Modelling a nanobody against the Brix domain of an archaeal protein

Target, a Brix domain-containing protein from the TACK group of archaea: MTILITTSRRTNQRTRRLAKELSWVIPFSIKINRGHMSLDDLRRLMYVKGFSKLIIITSRRGNPCTINFLYPSLKKFEYFLTLEIVGLKLQVDSKTHTILNEIQLRYIGGDKRIFEKLKTFIGEYLYDPLRKNGIKGYLSIREGEGHTILQFEDMDGEPIYPLLKVVLMRNELWC
Starting binder, a nanobody of 113 residues: QVQLQESGGGLVQPGGSLRLSCAASGTTIEDYVMGWYRQAPGKERELVASIIDDDLARYAESVEGRFTISRDNVKNTLYLQMNSLKPEDTAMYYCRDLDSDSWGQGTQVTVSS

Structure prediction before any mutation:
């Protein structure tokens, strides 16, 4: 049931920070430092530790570039969803520190394919009672200008970061 | 600073095969997110294949099942195996390190009867 969140091996501080902040706002997720682990090392670690899902964040020129949602199979990882990041705001940018132990996914607007795949990968409703100092909130999928917005919110509808502006990965030039 | 040099392009008949190579120097590419792109005359440059780390590969829909991206970390070289080539695969092919946004100079592939 647990989601492992990490980066590609070549990475940077801001990409590692996004991975960490995602782990704070997605219940049942854990961030690890990639270090020198191969993909086979990750797959074995996930098998031994009981992780069923992997998120890998890549970077370009010091910034997060893609978020890759993956399932392990016997010999490799299989892509389920890839999002290109076209805009980003982190908790560190807002000088906040918020942990969510309960989220409800909501579709408000934007690319419904992204919502349906996130619902399948993450779950529509999550509650981890063991996650200390967490609050209840939402992950709202919203329409943006030429992209989809992934917006965490508290119960009053106030923004919780990270906020991600994304598009589905295409055949075009990345990031 | 990585430098990339493509090779292996040429003229081939429809249905034929080519293997492109991208030799990297200046640094190792073992940990890099790498890709092959192509640009046909009058068209925008498009992603053909990418690879994250060891072997997490992705392909454009138009080449899936026909092309294979791979990496040889000992030789510090990225490859694109192109099978069942079609005239619409005719393009200049470029190797790219996505993280540093470094590009090679390209190698021409022409598929014509």
């Amino acid at each position: 049931m647990t989601i492992l969140i990490t980066t590609s091996r070549r990475t940077n501080q801001r990409t590692r920070r996004l991975a960490k902040e995602l782990s704070w706002v997605i219940p049942f997720s854990i961030k690890i430092n990639r270090g020198h682990m191969s993909l086979d090392d990750l797959r074995r670690l996930m098998y031994v530790k009981g992780f069923s899902k992997l998120i890998i964040i890549t970077s370009r020129r010091g910034n997060p570039c893609t978020i890759n949602f993956l399932y392990p199979s016997l010999k490799k990882f299989e892509y389920f969803l890839t999002l290109e990041i076209v805009g980003l705001k982190l908790q560190v940018d807002s000088k906040t520190h918020t942990i969510l132990n309960e989220i409800q996914l909501r579709y408000i607007g934007g690319d419904k394919r992204i919502f349906e795949k996130l619902k399948t990968f993450i779950g529509e409703y999550l509650y981890d009672p063991l996650r200390k100092n967490g609050i209840k909130g939402y992950l709202s999928i919203r329409e943006g200008e030429g992209h989809t917005i992934l917006q965490f919110e508290d119960m009053d509808g106030e923004p919780i970061y990270p906020l991600l502006k994304v598009v589905l990965m295409r055949n075009e030039l990345w990031c | 600073q990585v430098q990339l040099q493509e090779s292996g392009g040429g003229l081939v008949q429809p249905g034929g095969s080519l293997r492109l190579s991208c030799a990297a120097s200046g640094t190792t590419i073992e940990d890099y997110v790498m890709g092959w792109y192509r640009q046909a005359p009058g068209k925008e440059r498009e992603l053909v294949a990418s690879i994250i780390d060891d072997d997490l590969a992705r392909y454009a829909e138009s080449v899936e099942g026909r092309f294979t991206i791979s990496r040889d970390n000992v030789k510090n070289t990225l490859y694109l195996q192109m099978n069942s080539l079609k005239p619409e695969d005719t393009a200049m092919y470029y190797c790219r390190d996505l993280d540093s946004d470094s590009w090679g100079q390209g190698t021409q592939v022409t598929v014509s009867s």

Residues are numbered sequentially along each chain shown, not by an antibody scheme. The structures and the changes in binding described here all came from computation; none was measured.

The site on the target combined a basic rim, with R9, R10, R34, R60 and R61, and a greasier patch, with L39, I56, L70, F77 and Y79. W174 lay near the C-terminal end. In the starting model, the binder's CDR1 faced R9 and R10, its CDR2 reached over the greasy patch and R34, and its CDR3 ran along R60 and R61. The starting binder was the first reference, and each mutant was compared with the best design so far.

The first mutant carried L98I and D99L, neighbours in CDR3. Adding them to the binder was predicted to make binding much weaker. L98 had rested against target W174, while D99 had touched target R10 and paired backbone to backbone with target R61. The model found no dependable placement for the mutant, so its new contacts are unknown. A likely factor is that D99L removed a negative charge from a basic part of the target. The reference stayed the same.

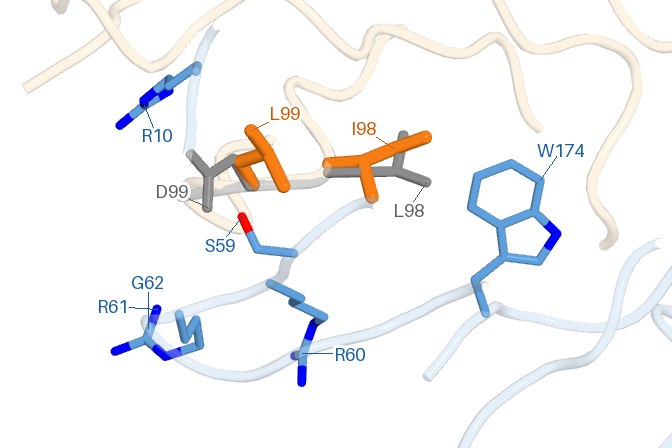
L98I and D99L laid onto the earlier pose, with the old side chains in gray, the new ones in orange and target residues including R10, R61 and W174 in blue. In every panel, a dashed line is a polar contact in that particular model; the description keeps to bonds found in a majority of the models.

The second mutant combined D97E and D101N, also in CDR3. Its predicted binding to the target fell far below the reference. D97 had formed a salt bridge with target R10, and D101 one with target R60 while also lying against R61. No reliable pose emerged. D101N gave up a charge that had been matched to an arginine, which may have contributed; D97E kept its charge, so its share is unclear. The reference was unchanged.

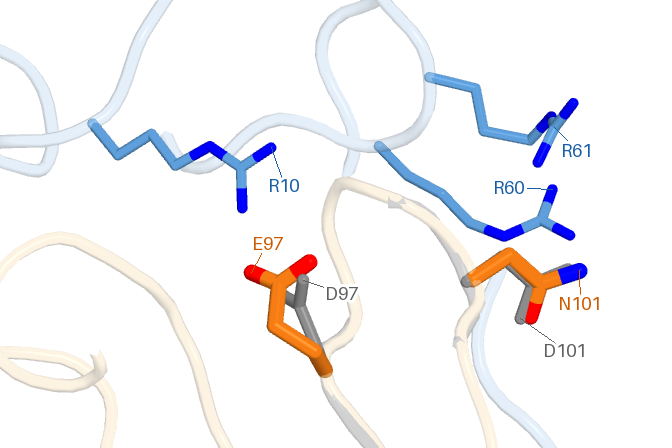
D97E and D101N laid onto the earlier pose, near target R10, R60 and R61.

Next came Y32F in CDR1, L56R in CDR2 and L98Q in CDR3. Here's the takeaway for the trio: predicted binding deteriorated badly. Y32 had hydrogen-bonded to target R10, L56 had sat on target L70 and Y79, and L98 had touched W174. The mutant's own pose could not be trusted. One plausible problem was L56R, which put a charged side chain where a greasy one had met a largely greasy patch. The reference carried on as before.

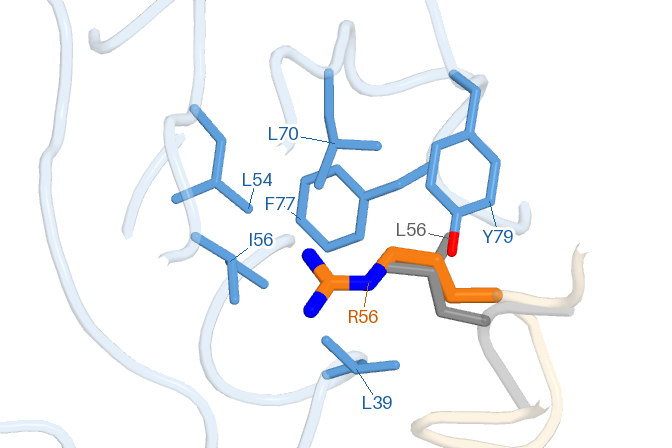
L56R laid onto the earlier pose, with target L39, L70, F77 and Y79 among the residues drawn.

I52L in CDR2 and L98P in CDR3 were then made together. The binder with both was a stronger predicted hit than the reference. I52 had touched target T58; L52 reached both T58 and I56. P98 kept contact with W174 and added contact with R60, including a hydrogen bond from its own backbone. Some contacts were lost, among them Y37 with target L173. The wider greasy contact of L52 may have helped, but the two mutations were not separated. Both were carried forward in the new reference.

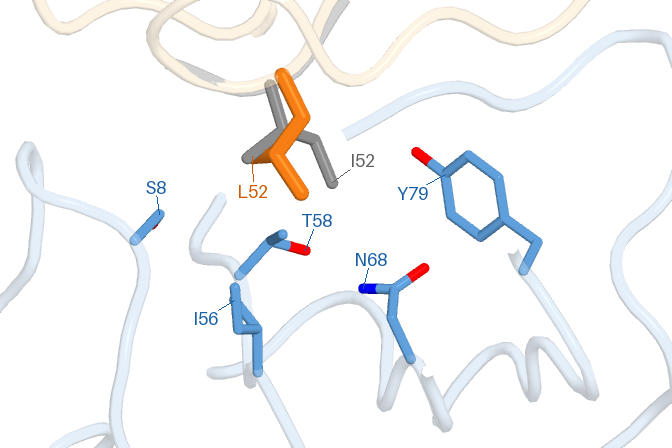
I52L in CDR2, with target I56, T58 and Y79 among the residues drawn.

On that reference, D55V in CDR2 was paired with S100Y in CDR3. The mutant was predicted to bind the target far less avidly than the reference. D55 had sat near target D40, a like charge, so losing it offers no obvious reason for the drop. S100 had used its backbone to hydrogen-bond target R61, and the much bulkier tyrosine may have been hard to fit there. With no trustworthy pose, that remains a guess. The reference was kept.

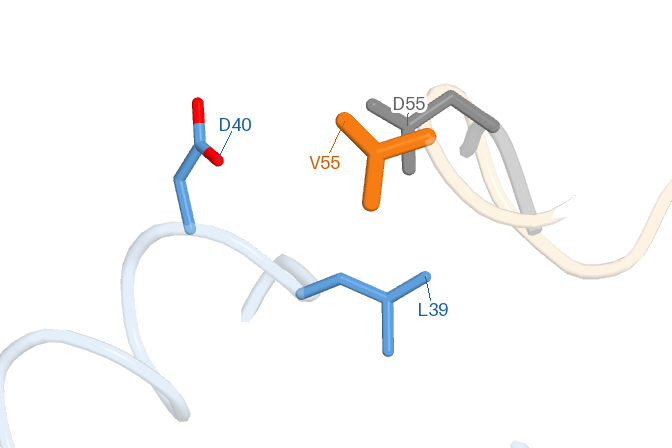
D55V laid onto the earlier pose, near target L39 and D40.

The following mutant held L52N and L56I in CDR2 and S100N in CDR3. Adding these to the binder was predicted to make binding much weaker. L52 had rested on target I56 and T58, L56 on target L70, F77 and Y79, and S100 had made its backbone hydrogen bond to R61. The new arrangement could not be modelled reliably. L52N swapped a greasy side chain for a polar one beside I56, a reasonable suspect, though not an isolated one. The reference did not move.

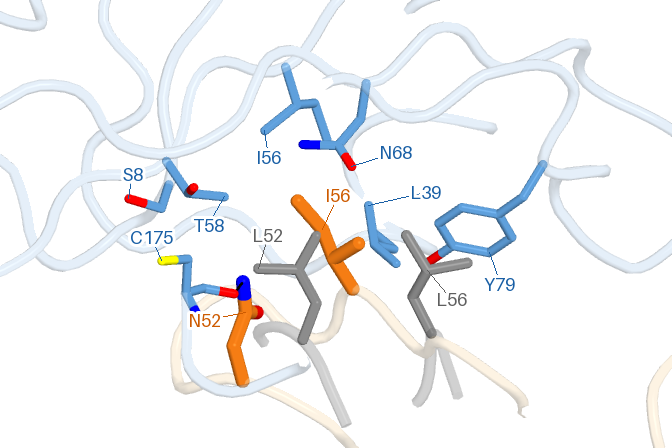
L52N and L56I in CDR2, with target I56, T58 and Y79 among the residues drawn.

Y32D in CDR1 was next combined with P98L and D99E in CDR3. The mutant's predicted binding outperformed the reference. Y32 had only lain against target R10, whereas D32 also formed a salt bridge with it. L98, the starting residue restored, now met target R60 and C65 instead of W174. D99 had bridged to R10; E99 touched R10 and hydrogen-bonded to target S59 and to the backbone of G62. The acid at 32 facing an arginine is a sensible partial explanation, but the three mutations came as a set. All three entered the new reference, alongside L52.

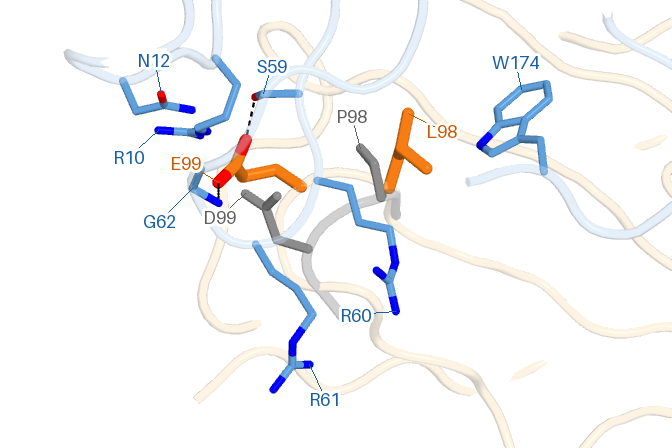
Y32D's companions P98L and D99E, with the old binder laid onto the new pose and target R10, S59, R60 and G62 among the residues drawn.

R58V in CDR2 and D101L in CDR3 followed. Here's the takeaway for this pair: predicted binding deteriorated sharply. R58 had hydrogen-bonded to target N68 and T82 and lain over Y79; V58 kept only contact with T82 and gained M169. D101 had bridged to target R60, and L101 found no lasting partner. The binder also shifted, losing CDR1 hydrogen bonds to R9 and R10. Replacing two charged side chains with greasy ones probably cost polar contacts at both places. The reference was retained.

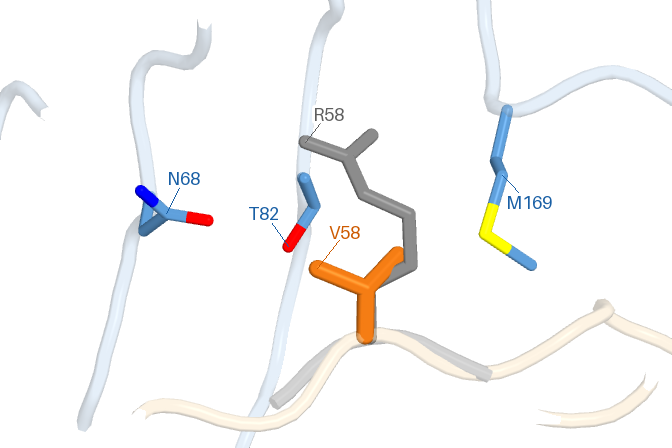
R58V, with the old binder laid onto the new pose near target N68, T82 and M169.

Another mutant brought together T27L in CDR1 with L98F and D101F in CDR3. It was a much weaker predicted hit than the reference. T27 had hydrogen-bonded to target R10, L98 had touched R60 and C65, and D101 had held its salt bridge with R60. No pose was dependable enough to show what replaced them. Phenylalanine at 101 could not supply the lost charge, which fits the drop without proving its cause. The reference stood.

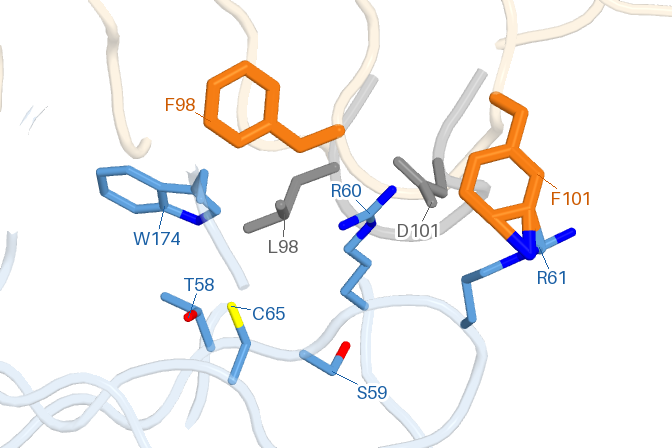
L98F and D101F in CDR3, with target R60, R61 and C65 among the residues drawn.

D53G in CDR2 was tested with D101E in CDR3. The mutant was predicted to bind the target far less avidly than the reference. D53 had bridged to both target R9 and R34 and hydrogen-bonded to the backbone of L39; G53 made only slight contact with T58. E101, though still acidic, had no lasting contact in what was a different pose. Glycine has no side chain to answer two arginines, a likely part of the loss. The reference remained.

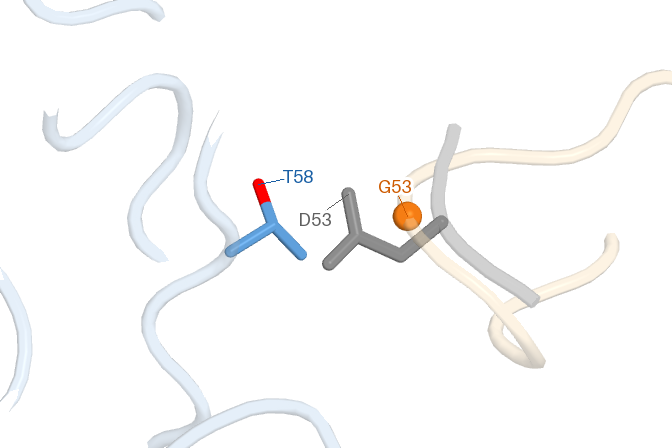
D53G, with the old binder laid onto the new pose near target T58.

Then E30Q in CDR1 was joined by L56M and R58K in CDR2. Adding them to the binder was predicted to make binding much weaker. Q30 kept the backbone hydrogen bond to target R9, and M56 touched the same greasy residues as L56 plus F77 and E78. K58 kept T82 and Y79 but lost the hydrogen bond to N68. Contacts from D31 to R9 and from D32 to R10 also thinned. These modest changes do not really account for so large a fall. The reference was not replaced.

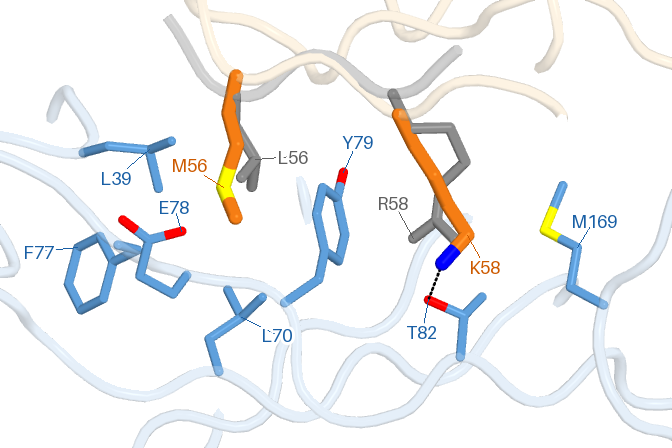
L56M and R58K in CDR2, with target L70, F77, Y79 and T82 among the residues drawn.

T28Q in CDR1 and L56W in CDR2 made up the next mutant. Its predicted binding to the target was far below that of the reference. T28 had used its backbone to hydrogen-bond target R10, and L56 had nestled against target L39, L70 and Y79. The model gave no reliable new pose. Tryptophan is much larger than leucine and may not have fitted the same space. The reference was left alone.

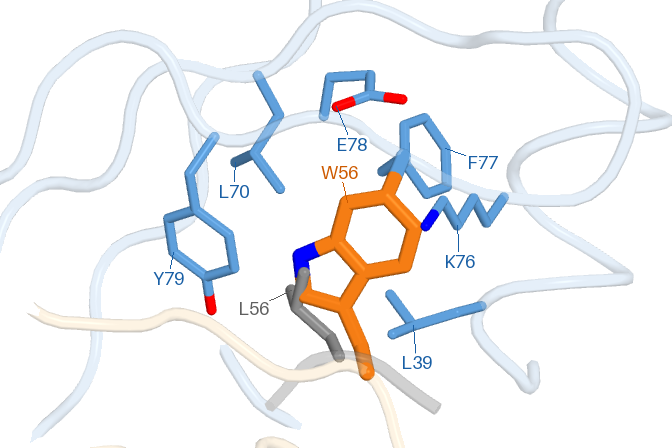
L56W in CDR2, with target L39, L70, F77 and Y79 among the residues drawn.

D31G in CDR1, D55G in CDR2 and L98K in CDR3 were introduced together. Here's the takeaway for them: predicted binding deteriorated severely. D31 had bridged to target R9 and touched R10; G31 hardly met R10. D55 had made only marginal contact with the target, and G55 did no more. K98 hydrogen-bonded to the backbone of W174 but brought a positive charge close to R60. Both the lost acid at 31 and the added base at 98 ran against the target's positive charge, a plausible reason for the result. The reference was unaltered.

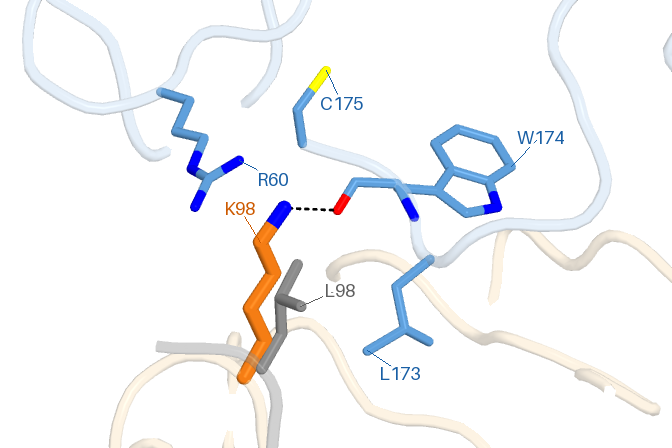
L98K, with the old binder laid onto the new pose near target R60, L173 and W174.

S50V in CDR2 was paired with E99Q in CDR3. The binder with both was a far weaker predicted hit than the reference. S50 had no lasting target contact. E99 had touched R10 and hydrogen-bonded to S59 and the backbone of G62. No sound pose was found for the mutant. Glutamine can still hydrogen-bond but lacks the negative charge, which may matter beside R10. The reference held.

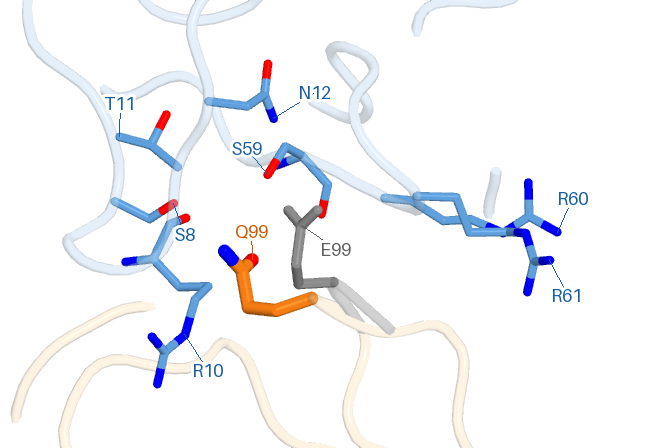
E99Q laid onto the earlier pose, with target R10, S59, R60 and R61 among the residues drawn.

T27Y and D32E in CDR1 were combined with D101L in CDR3. The mutant was predicted to bind the target much less avidly than the reference. T27 had hydrogen-bonded to R10, D32 had bridged to R10, and D101 had bridged to R60. The new pose was again unreliable. D32E preserved the charge, so the loss of the acid at 101 is the simpler suspect, though not a proven one. The reference was unchanged.

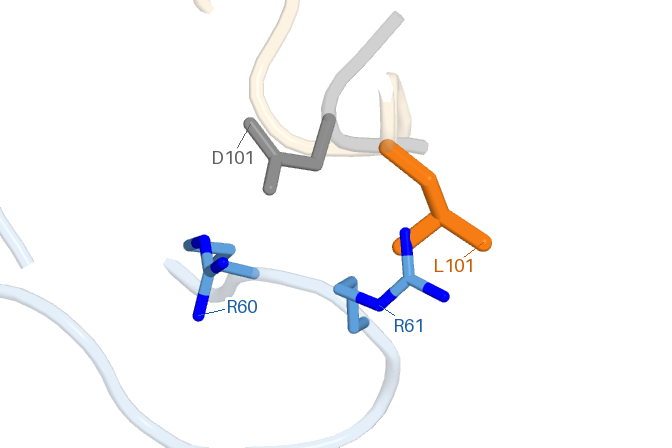
D101L laid onto the earlier pose, near target R60 and R61.

The best design overall was therefore the one created by Y32D, P98L and D99E on top of I52L. It differs from the starting binder by Y32D, I52L and D99E, and was predicted to bind far better.

Final binder: QVQLQESGGGLVQPGGSLRLSCAASGTTIEDDVMGWYRQAPGKERELVASILDDDLARYAESVEGRFTISRDNVKNTLYLQMNSLKPEDTAMYYCRDLESDSWGQGTQVTVSS

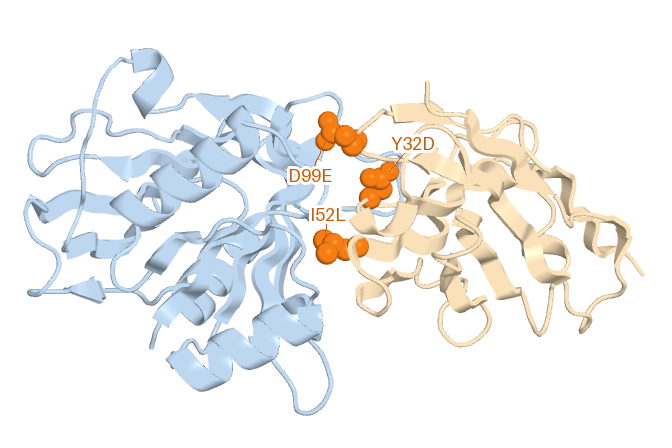
The whole final complex, with the target in pale blue, the binder in pale orange and the side chains that differ from the start as orange spheres.

What the predictions favor for this target is a binder that meets its arginines with acids. In the final model D31 and D53 answer R9, D53 also reaches R34, D32 pairs with R10, and D101 pairs with R60. Every replacement tried at 101 (asparagine, leucine, phenylalanine and even glutamate) came with a large predicted loss, so aspartate looks preferable there, although each was tested alongside other mutations. At 99, an acid appeared in every improved design, and leucine and glutamine in failed ones. At 32, aspartate came with a gain, while glutamate appeared in a failed combination, so charge alone may not be enough.

The greasy patch favors medium-sized greasy side chains in CDR2: leucine at 52 beside I56, and leucine at 56 against L39, L70 and Y79. Arginine, isoleucine, methionine and tryptophan at 56 all sat in failed mutants, as did asparagine at 52. Arginine at 58 suits N68, T82 and Y79, with valine and lysine both in losing sets. Position 98 accepted proline or leucine in improved designs, but lysine there faces R60 and is best avoided. Since no mutation was tested alone, these are preferences to check one at a time, not settled rules.